Sequence edits in a minibinder for CtsR

The target was the transcriptional regulator CtsR from Lactobacillales.

Target sequence: MENKNMSDIIEEYLKELLVNEDIIEIKRAEIADQFNCVPSQINYVINTRFTIPKGYRVESKRGGGGYIRIVKVKLIQYKTKLCEEIPEMISNGLTESEAFAILNELQDNDIITLREKHLLHSAFKLTGISRSTEEKLLRANMMIDVLERLTYEEEERDI

Starting binder sequence: SIEDMIASVEQQMEKVNIKAVKANRDGDEEKYDKYSSQYSELNAVLQKLNLILAFLLYFFGFH

Predicted starting complex, target first:
């Protein structure tokens, strides 16, 4: 039972390097040569297996430079960075389905009530606005405001 | 759910990556460029969803 796919093998190798290190730096070309694969396979592994929800952050130089830094995420230190990055990351917009998925997650976890979800679903349809880039950007800004308000309420609850 | 959307995008990215690898092996530069562009679009969506999920997990304690 040694038929691991290439992505699993590369993931396991990189995670082994991170056992005793909080940060590693790799070059895509060197990993691709080591595993006899193309750089796009390295990108696939990095982009899907080393994500912030899974406890990792990837830093690469703009323009795809020669190296990638993989960092273990320390969540207590990351709160401020997430607040800064969410507006930029969704600045290209949210689709209706993406917004509804976020609202459903909030309701399923009791962050908002069912009544609040239904009202927000109605608001986030943006009825009467075309389904253009402008609609997606407006929806994203509305979501940012909702999420920011909700984080303030969670912080007060923790006091 | 955000998790379901992430899984769907990851599945699409896997399929597109397989096609890009095949196009590269075949020397088909036109198909390689096409699939690389599709991959980049899907990855932008994926990273957006991952950041949103991380925000929800960190600030609201999702399980």
């Amino acid at each position: 039972m040694e038929n691991k796919n290439m992505s699993d093998i590369i993931e396991e190798y990189l995670k082994e390097l991170l056992v005793n290190e909080d940060i590693i730096e790799i070059k895509r070309a060197e990993i691709a040569d080591q595993f006899n694969c193309v750089p796009s396979q390295i990108n696939y592994v990095i982009n899907t297996r080393f994500t912030i929800p899974k406890g990792y952050r990837v830093e690469s130089k703009r323009g795809g430079g020669g190296y990638i830094r993989i960092v273990k995420v320390k969540l207590i230190q990351y709160k401020t960075k997430l607040c800064e990055e969410i507006p930029e990351m969704i600045s290209n917009g949210l689709t209706e389905s993406e917004a509804f998925a976020i609202l459903n997650e909030l309701q399923d976890n009791d962050i908002i009530t069912l009544r609040e979800k239904h009202l927000l679903h109605s608001a986030f349809k943006l009825t009467g606005i075309s389904r253009s880039t402008e609609e997606k950007l407006l929806r994203a800004n509305m979501m940012i405001d909702v999420l920011e308000r909700l984080t303030y309420e969670e912080e007060e609850r923790d006091i | 759910s955000i998790e379901d959307m992430i899984a769907s995008v990851e599945q699409q990215m896997e399929k597109v990556n397989i096609k890009a690898v095949k196009a590269n092996r075949d020397g088909d530069e036109e198909k390689y460029d096409k699939y690389s562009s599709q991959y980049s679009e899907l990855n932008a969506v994926l990273q957006k969803l991952n950041l949103i999920l991380a925000f929800l997990l960190y600030f609201f304690g999702f399980h």

All structures and effects described here were computed rather than measured, and each outcome rests on how a structure prediction model rated the interface.

The starting binder served as the template, the best design so far, for a mutant carrying N50L and F62N. Binder N50, in helix 2, lay against target T51 and P53, while F62, in the terminal loop, touched target E105, L106, N109 and I111. Predicted binding was reduced. The model could not place this mutant reliably, so neither edit could be singled out.

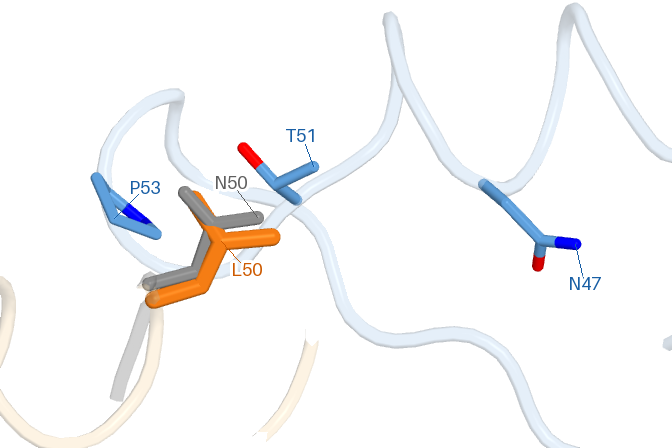
N50L beside target N47, T51 and P53, with the old side chain gray, the new one orange and target residues blue. Dashes in these pictures mark polar contacts in a single prediction; some don't hold up in repeat predictions, and the text doesn't count them.

The next mutant paired I2V with F55W. In helix 1, I2 touched target A101, I102 and E105; in helix 2, F55 met target I86, L147 and T151. Predicted binding was essentially unchanged. V2 kept the same partners and W55 contacted target L82, I86 and L147, suggesting that both sites accepted some variation in hydrophobic size.

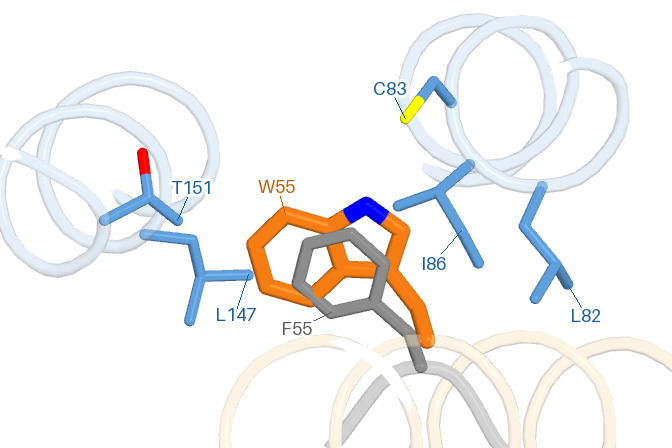
F55W among target L82, C83, I86, L147 and T151.

Y39F and L56G both fell in helix 2. Y39 had hydrogen-bonded to target N47 and the backbone of N43 and Y44, while L56 rested on target I102 and E105. The mutant came out behind in the prediction, with no dependable pose. Losing the tyrosine hydroxyl or introducing a helix-loosening glycine could each explain this.

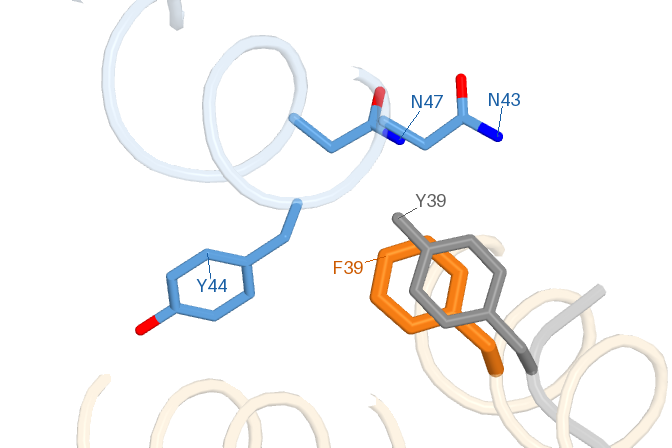
Y39F near target N43, Y44 and N47.

I2R and I52L changed two binder isoleucines, the first beside target A101, I102 and E105, the second, in helix 2, against target I90 and I102. By the model, this mutant was far less likely to bind. Its placement was uncertain, but a charge or altered branching may have suited this largely nonpolar patch poorly.

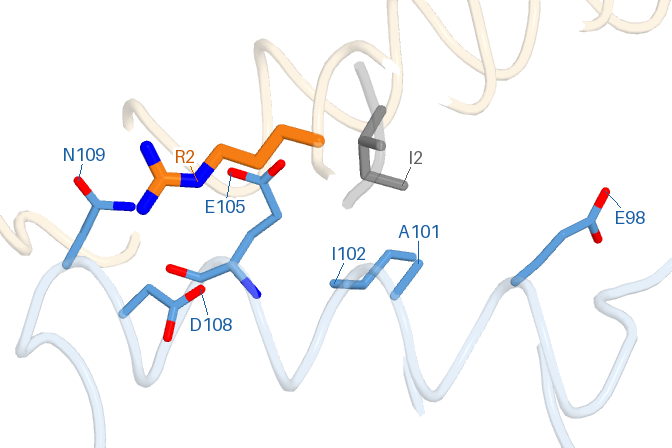
I2R laid onto the template's pose, near target A101, I102 and E105.

N17G and L46V replaced a helix 1 asparagine that hydrogen-bonded to target S40 and a helix 2 leucine that touched target T48. The modelled interaction got weaker, and no reliable complex emerged. Both new residues are smaller and relatively poor helix formers, which may have contributed.

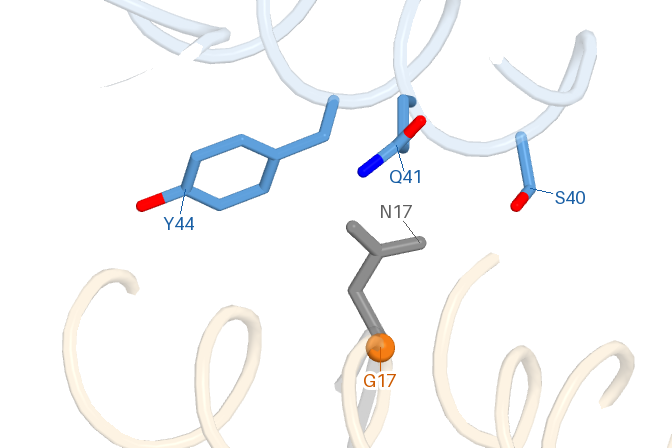
N17G laid onto the template's pose, near target S40, Q41 and Y44.

I2V, beside target A101, I102 and E105, returned with N43T, at a helix 2 position touching target N47. Predicted binding stayed about level. V2 still met target A101 and I102, T43 only grazed N47, and binder Q47 lost its hydrogen bond to the N47 backbone, so those two polar contacts seemed dispensable here.

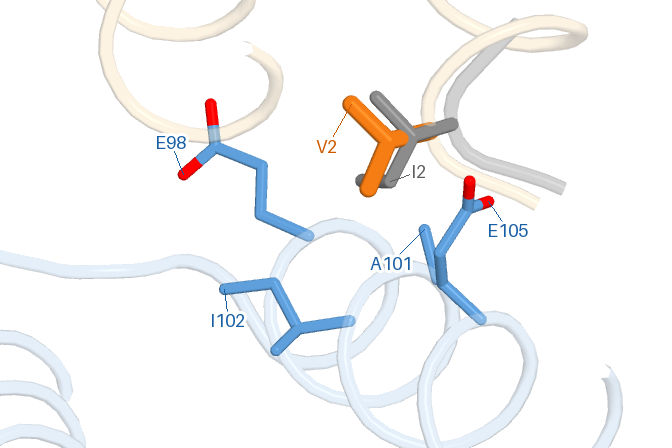
I2V beside target E98, A101, I102 and E105.

A20L and L46F came next. A20, in helix 1, had no consistent target contact, and L46 touched target T48. Predicted binding was improved, and this mutant became the template. L20 reached target S40, F46 covered T48 and T51, and binder M13 also met T48, although binder N17 lost its bond to S40. The larger side chains probably filled space between the proteins, but their contributions could not be separated.

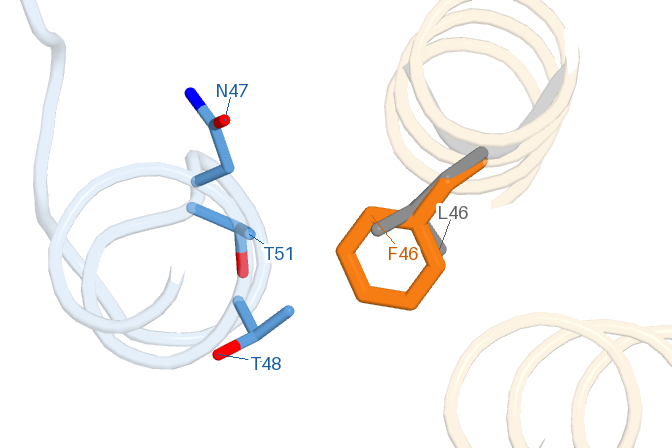
L46F beside target N47, T48 and T51.

Y39Q and Q47H altered two helix 2 residues that hydrogen-bonded to target N47, with Y39 also lying against target Y44. The mutant came out far behind in the prediction and could not be positioned with confidence. Loss of the aromatic ring, disturbed hydrogen bonding, or both may have been responsible.

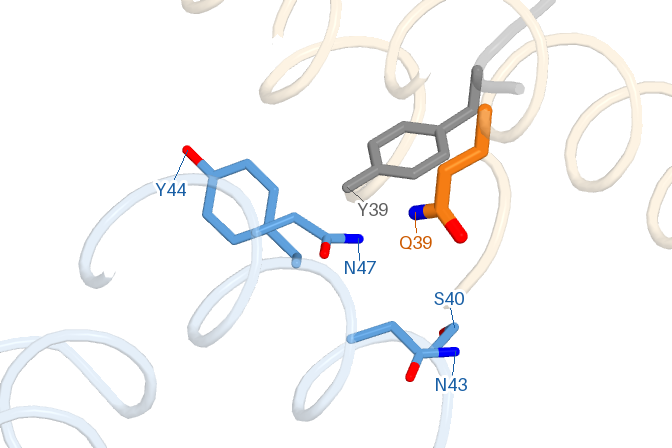
Y39Q near target S40, N43, Y44 and N47.

L20G and F62L changed the leucine on target S40 and the loop phenylalanine on target E105, L106, N109 and I111. Predicted binding was reduced. G20 made no lasting contact, and L62 retained only E105 and N109. Glycine may have cost both packing and helix stability, though this mutant did not isolate it.

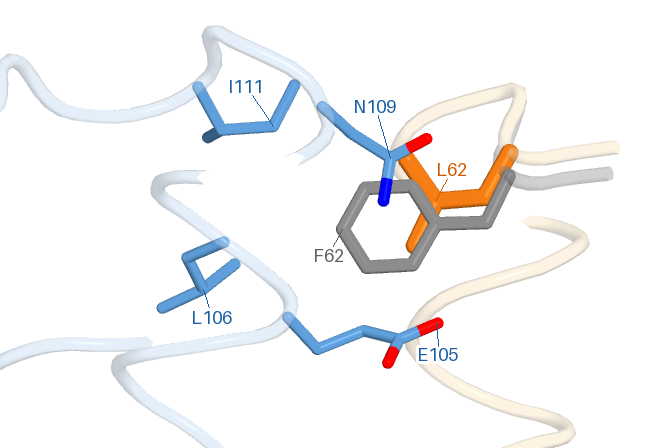
F62L beside target E105, L106, N109 and I111.

N17H was combined with N43Q. In this template, N17 hydrogen-bonded to target Q41 and touched Y44, while binder N43 met target N47. The modelled interaction got weaker. H17 lay against target S40, Q41 and Y44, Q43 scarcely reached N47, and binder Y39 and Q47 both lost their bonds to N47. The bulkier residues may have disturbed this polar network.

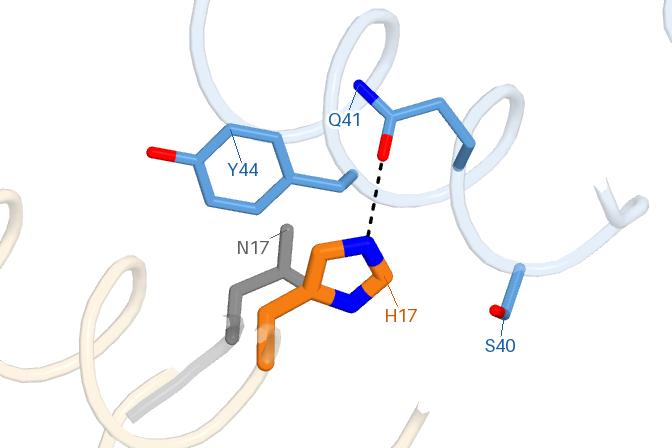
N17H beside target S40, Q41 and Y44.

N17K and F46Q replaced that same asparagine, next to target Q41 and Y44, and the ring covering target T48 and T51. The mutant was much less likely to bind, by the model, and had no trustworthy pose. Exchanging a broad aromatic surface for a polar amide was one plausible cause, and a poorly fitting lysine another.

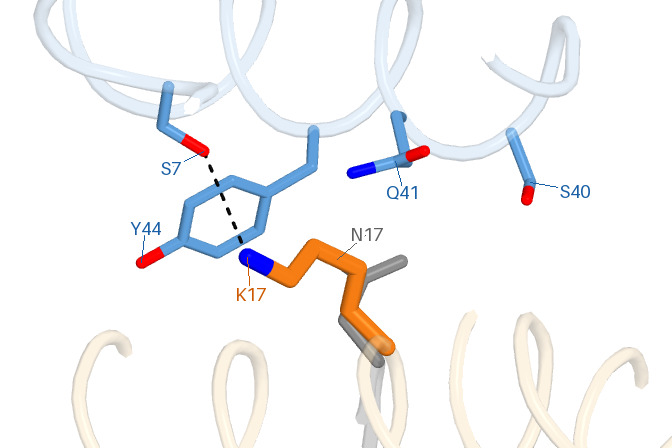
N17K near target S7, S40, Q41 and Y44.

In the M13Y and K48H mutant, the old helix 1 methionine had touched target T48. K48, in helix 2, had lain along target M89 and I90, bonded to the G93 backbone and formed a salt bridge with E98. Predicted binding was reduced. Y13 hydrogen-bonded to target N47 while binder Y39 lost its bond there, and H48 bonded to the target M89 backbone without bridging to E98. Competition for N47 or histidine's shorter reach may have mattered.

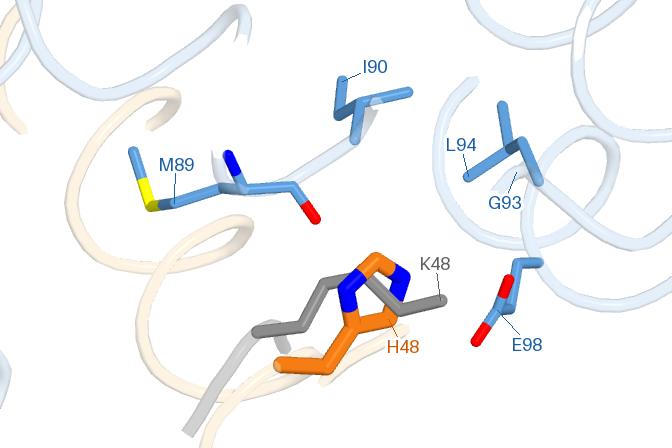
K48H among target M89, I90, G93, L94 and E98.

I52W and F59S changed two hydrophobic helix 2 residues, which touched target I90 and I102, and target K79, C83 and T151, respectively. The modelled interaction got much weaker, leaving the binder's position uncertain. Tryptophan may have crowded its site, while serine could supply little of the ring's nonpolar surface.

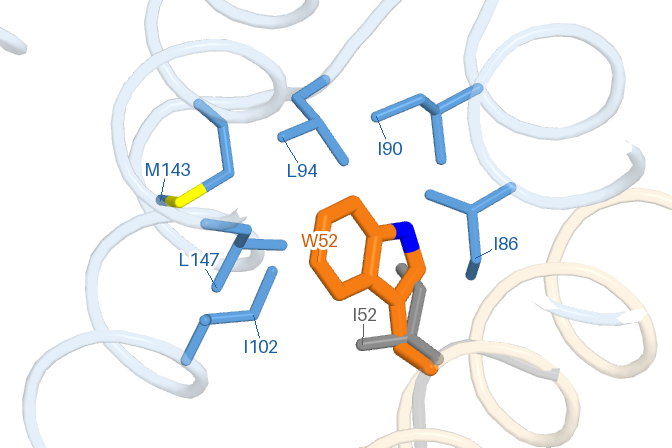
I52W laid onto the template's pose, near target I86, I90, I102 and L147.

M5D and K48I replaced a helix 1 methionine on target S97, E98 and A101, and the lysine bridging to E98. The mutant came out about even in the prediction. D5 sat near the like charge of target E105, while I48 rested against target E98 and I102. The salt bridge therefore seemed replaceable, perhaps because new packing compensated.

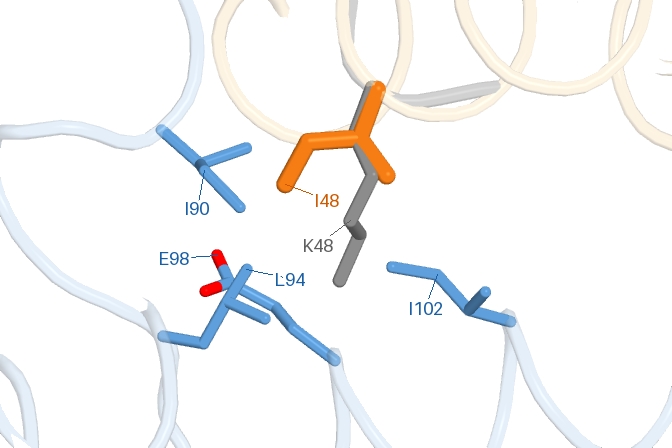
K48I near target I90, L94, E98 and I102, with the old binder laid onto the new pose.

N24E was paired with F62L. N24, in helix 1, touched target V38, and F62 lay on target E105, L106, N109 and I111. Predicted binding was greatly improved, and this mutant became the template. E24 kept V38 and hydrogen-bonded to both the side chain and backbone of target S40, binder V21 gained target Q41, and L62 had no stable contact. A carboxylate suits the hydroxyl and free backbone amides near the start of a helix, where S40 sat. Since F62L also appeared in a mutant that fell behind, N24E was the likelier cause, though it was never tested alone.

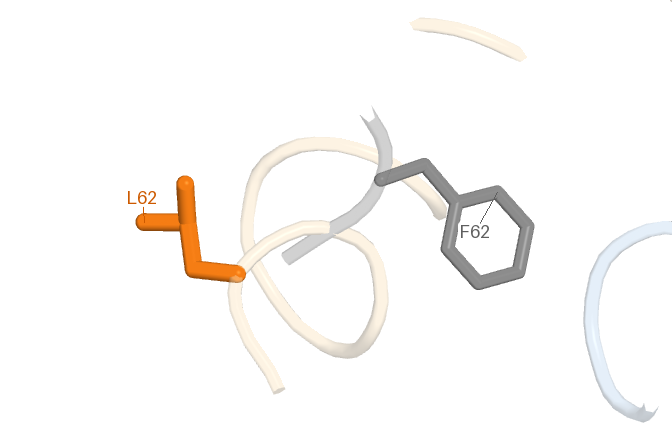
F62L with the old binder laid onto the new pose and no target residue near enough to draw.

L20T and L56Y changed leucines touching target S40 and E105, respectively. The mutant came out behind in the prediction. The binder shifted, with T20 only brushing S40 and Y56 meeting target C83. The original arrangement may have accommodated the shorter threonine or the larger tyrosine poorly.

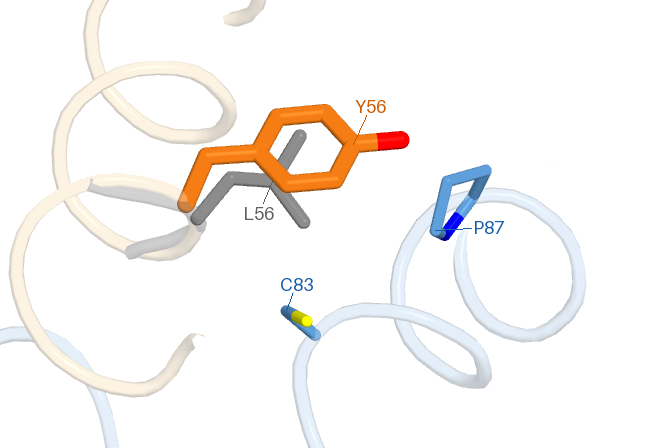
L56Y near target C83 and P87, with the old binder laid onto the new pose.

E10Q and N50F replaced a helix 1 glutamate on target T48 and the asparagine on target T51 and P53. Predicted binding was sharply reduced. F50 kept the same partners, Q10 made only glancing contact with target Y44 and T48, and binder M13 lost T48. These modest changes did not explain so large an effect.

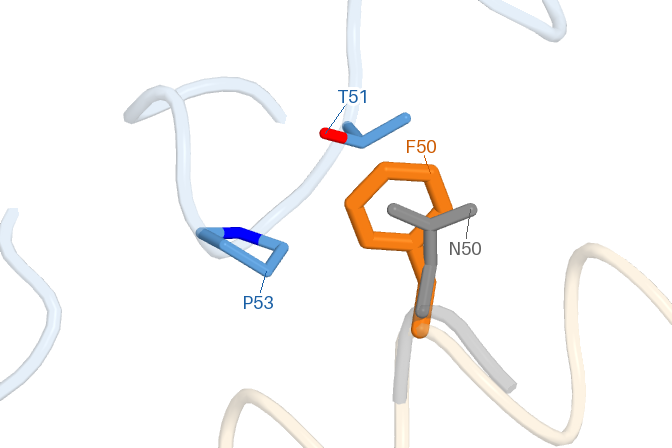
N50F beside target T51 and P53.

E10D and L51F altered that glutamate on target T48 and a helix 2 leucine among target L82, E85, I86 and M89. Predicted binding was about the same, so the template was kept. D10 hydrogen-bonded to target Y44, and F51 added target I52 to its neighbours, suggesting room for a ring without a clear benefit.

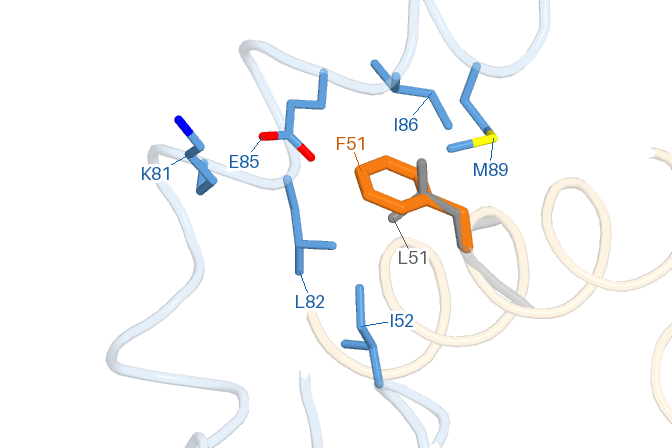
L51F among target I52, L82, E85, I86 and M89.

The best design overall carried A20L, N24E, L46F and F62L, and came out far ahead of the start in the prediction, with a confidently modelled interface.

Final binder sequence: SIEDMIASVEQQMEKVNIKLVKAERDGDEEKYDKYSSQYSELNAVFQKLNLILAFLLYFFGLH

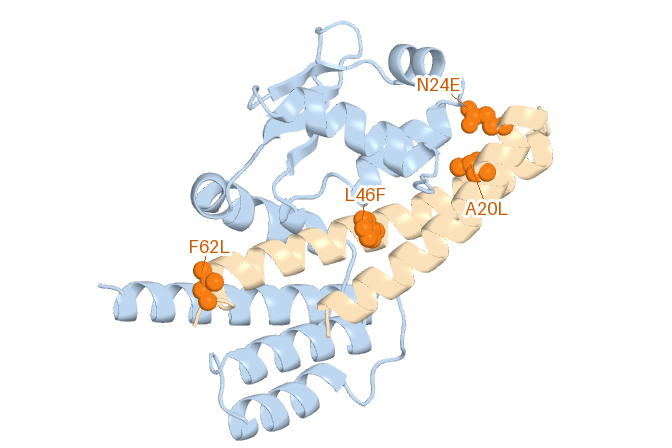
The final complex, with the target pale blue, the binder pale orange and side chains that differ from the start as orange spheres.

Against CtsR, the predictions favored a hydrophobic face on binder helix 2, where L51, I52, F55, F59 and F60 covered target residues including L82, I86, I90, I102, L106 and L147. Larger aromatics were tolerated at binder positions 51 and 55, and isoleucine at 48. Along target V38 to T51, the preferred binder had a carboxylate at 24 and leucine at 20 for S40, an aromatic ring at 46 for T48 and T51, and tyrosine at 39 for Y44 and N47. A ring at binder position 62 was unnecessary once E24 was present.

The predictions disfavored glycine in the binder's helices, replacing N17 or Y39, hydrophobic substitutes for N50, reshaping I52 or L56, and polar residues at 20, 46 or 59. Because every mutant carried two edits, each of these single-position preferences remains an inference.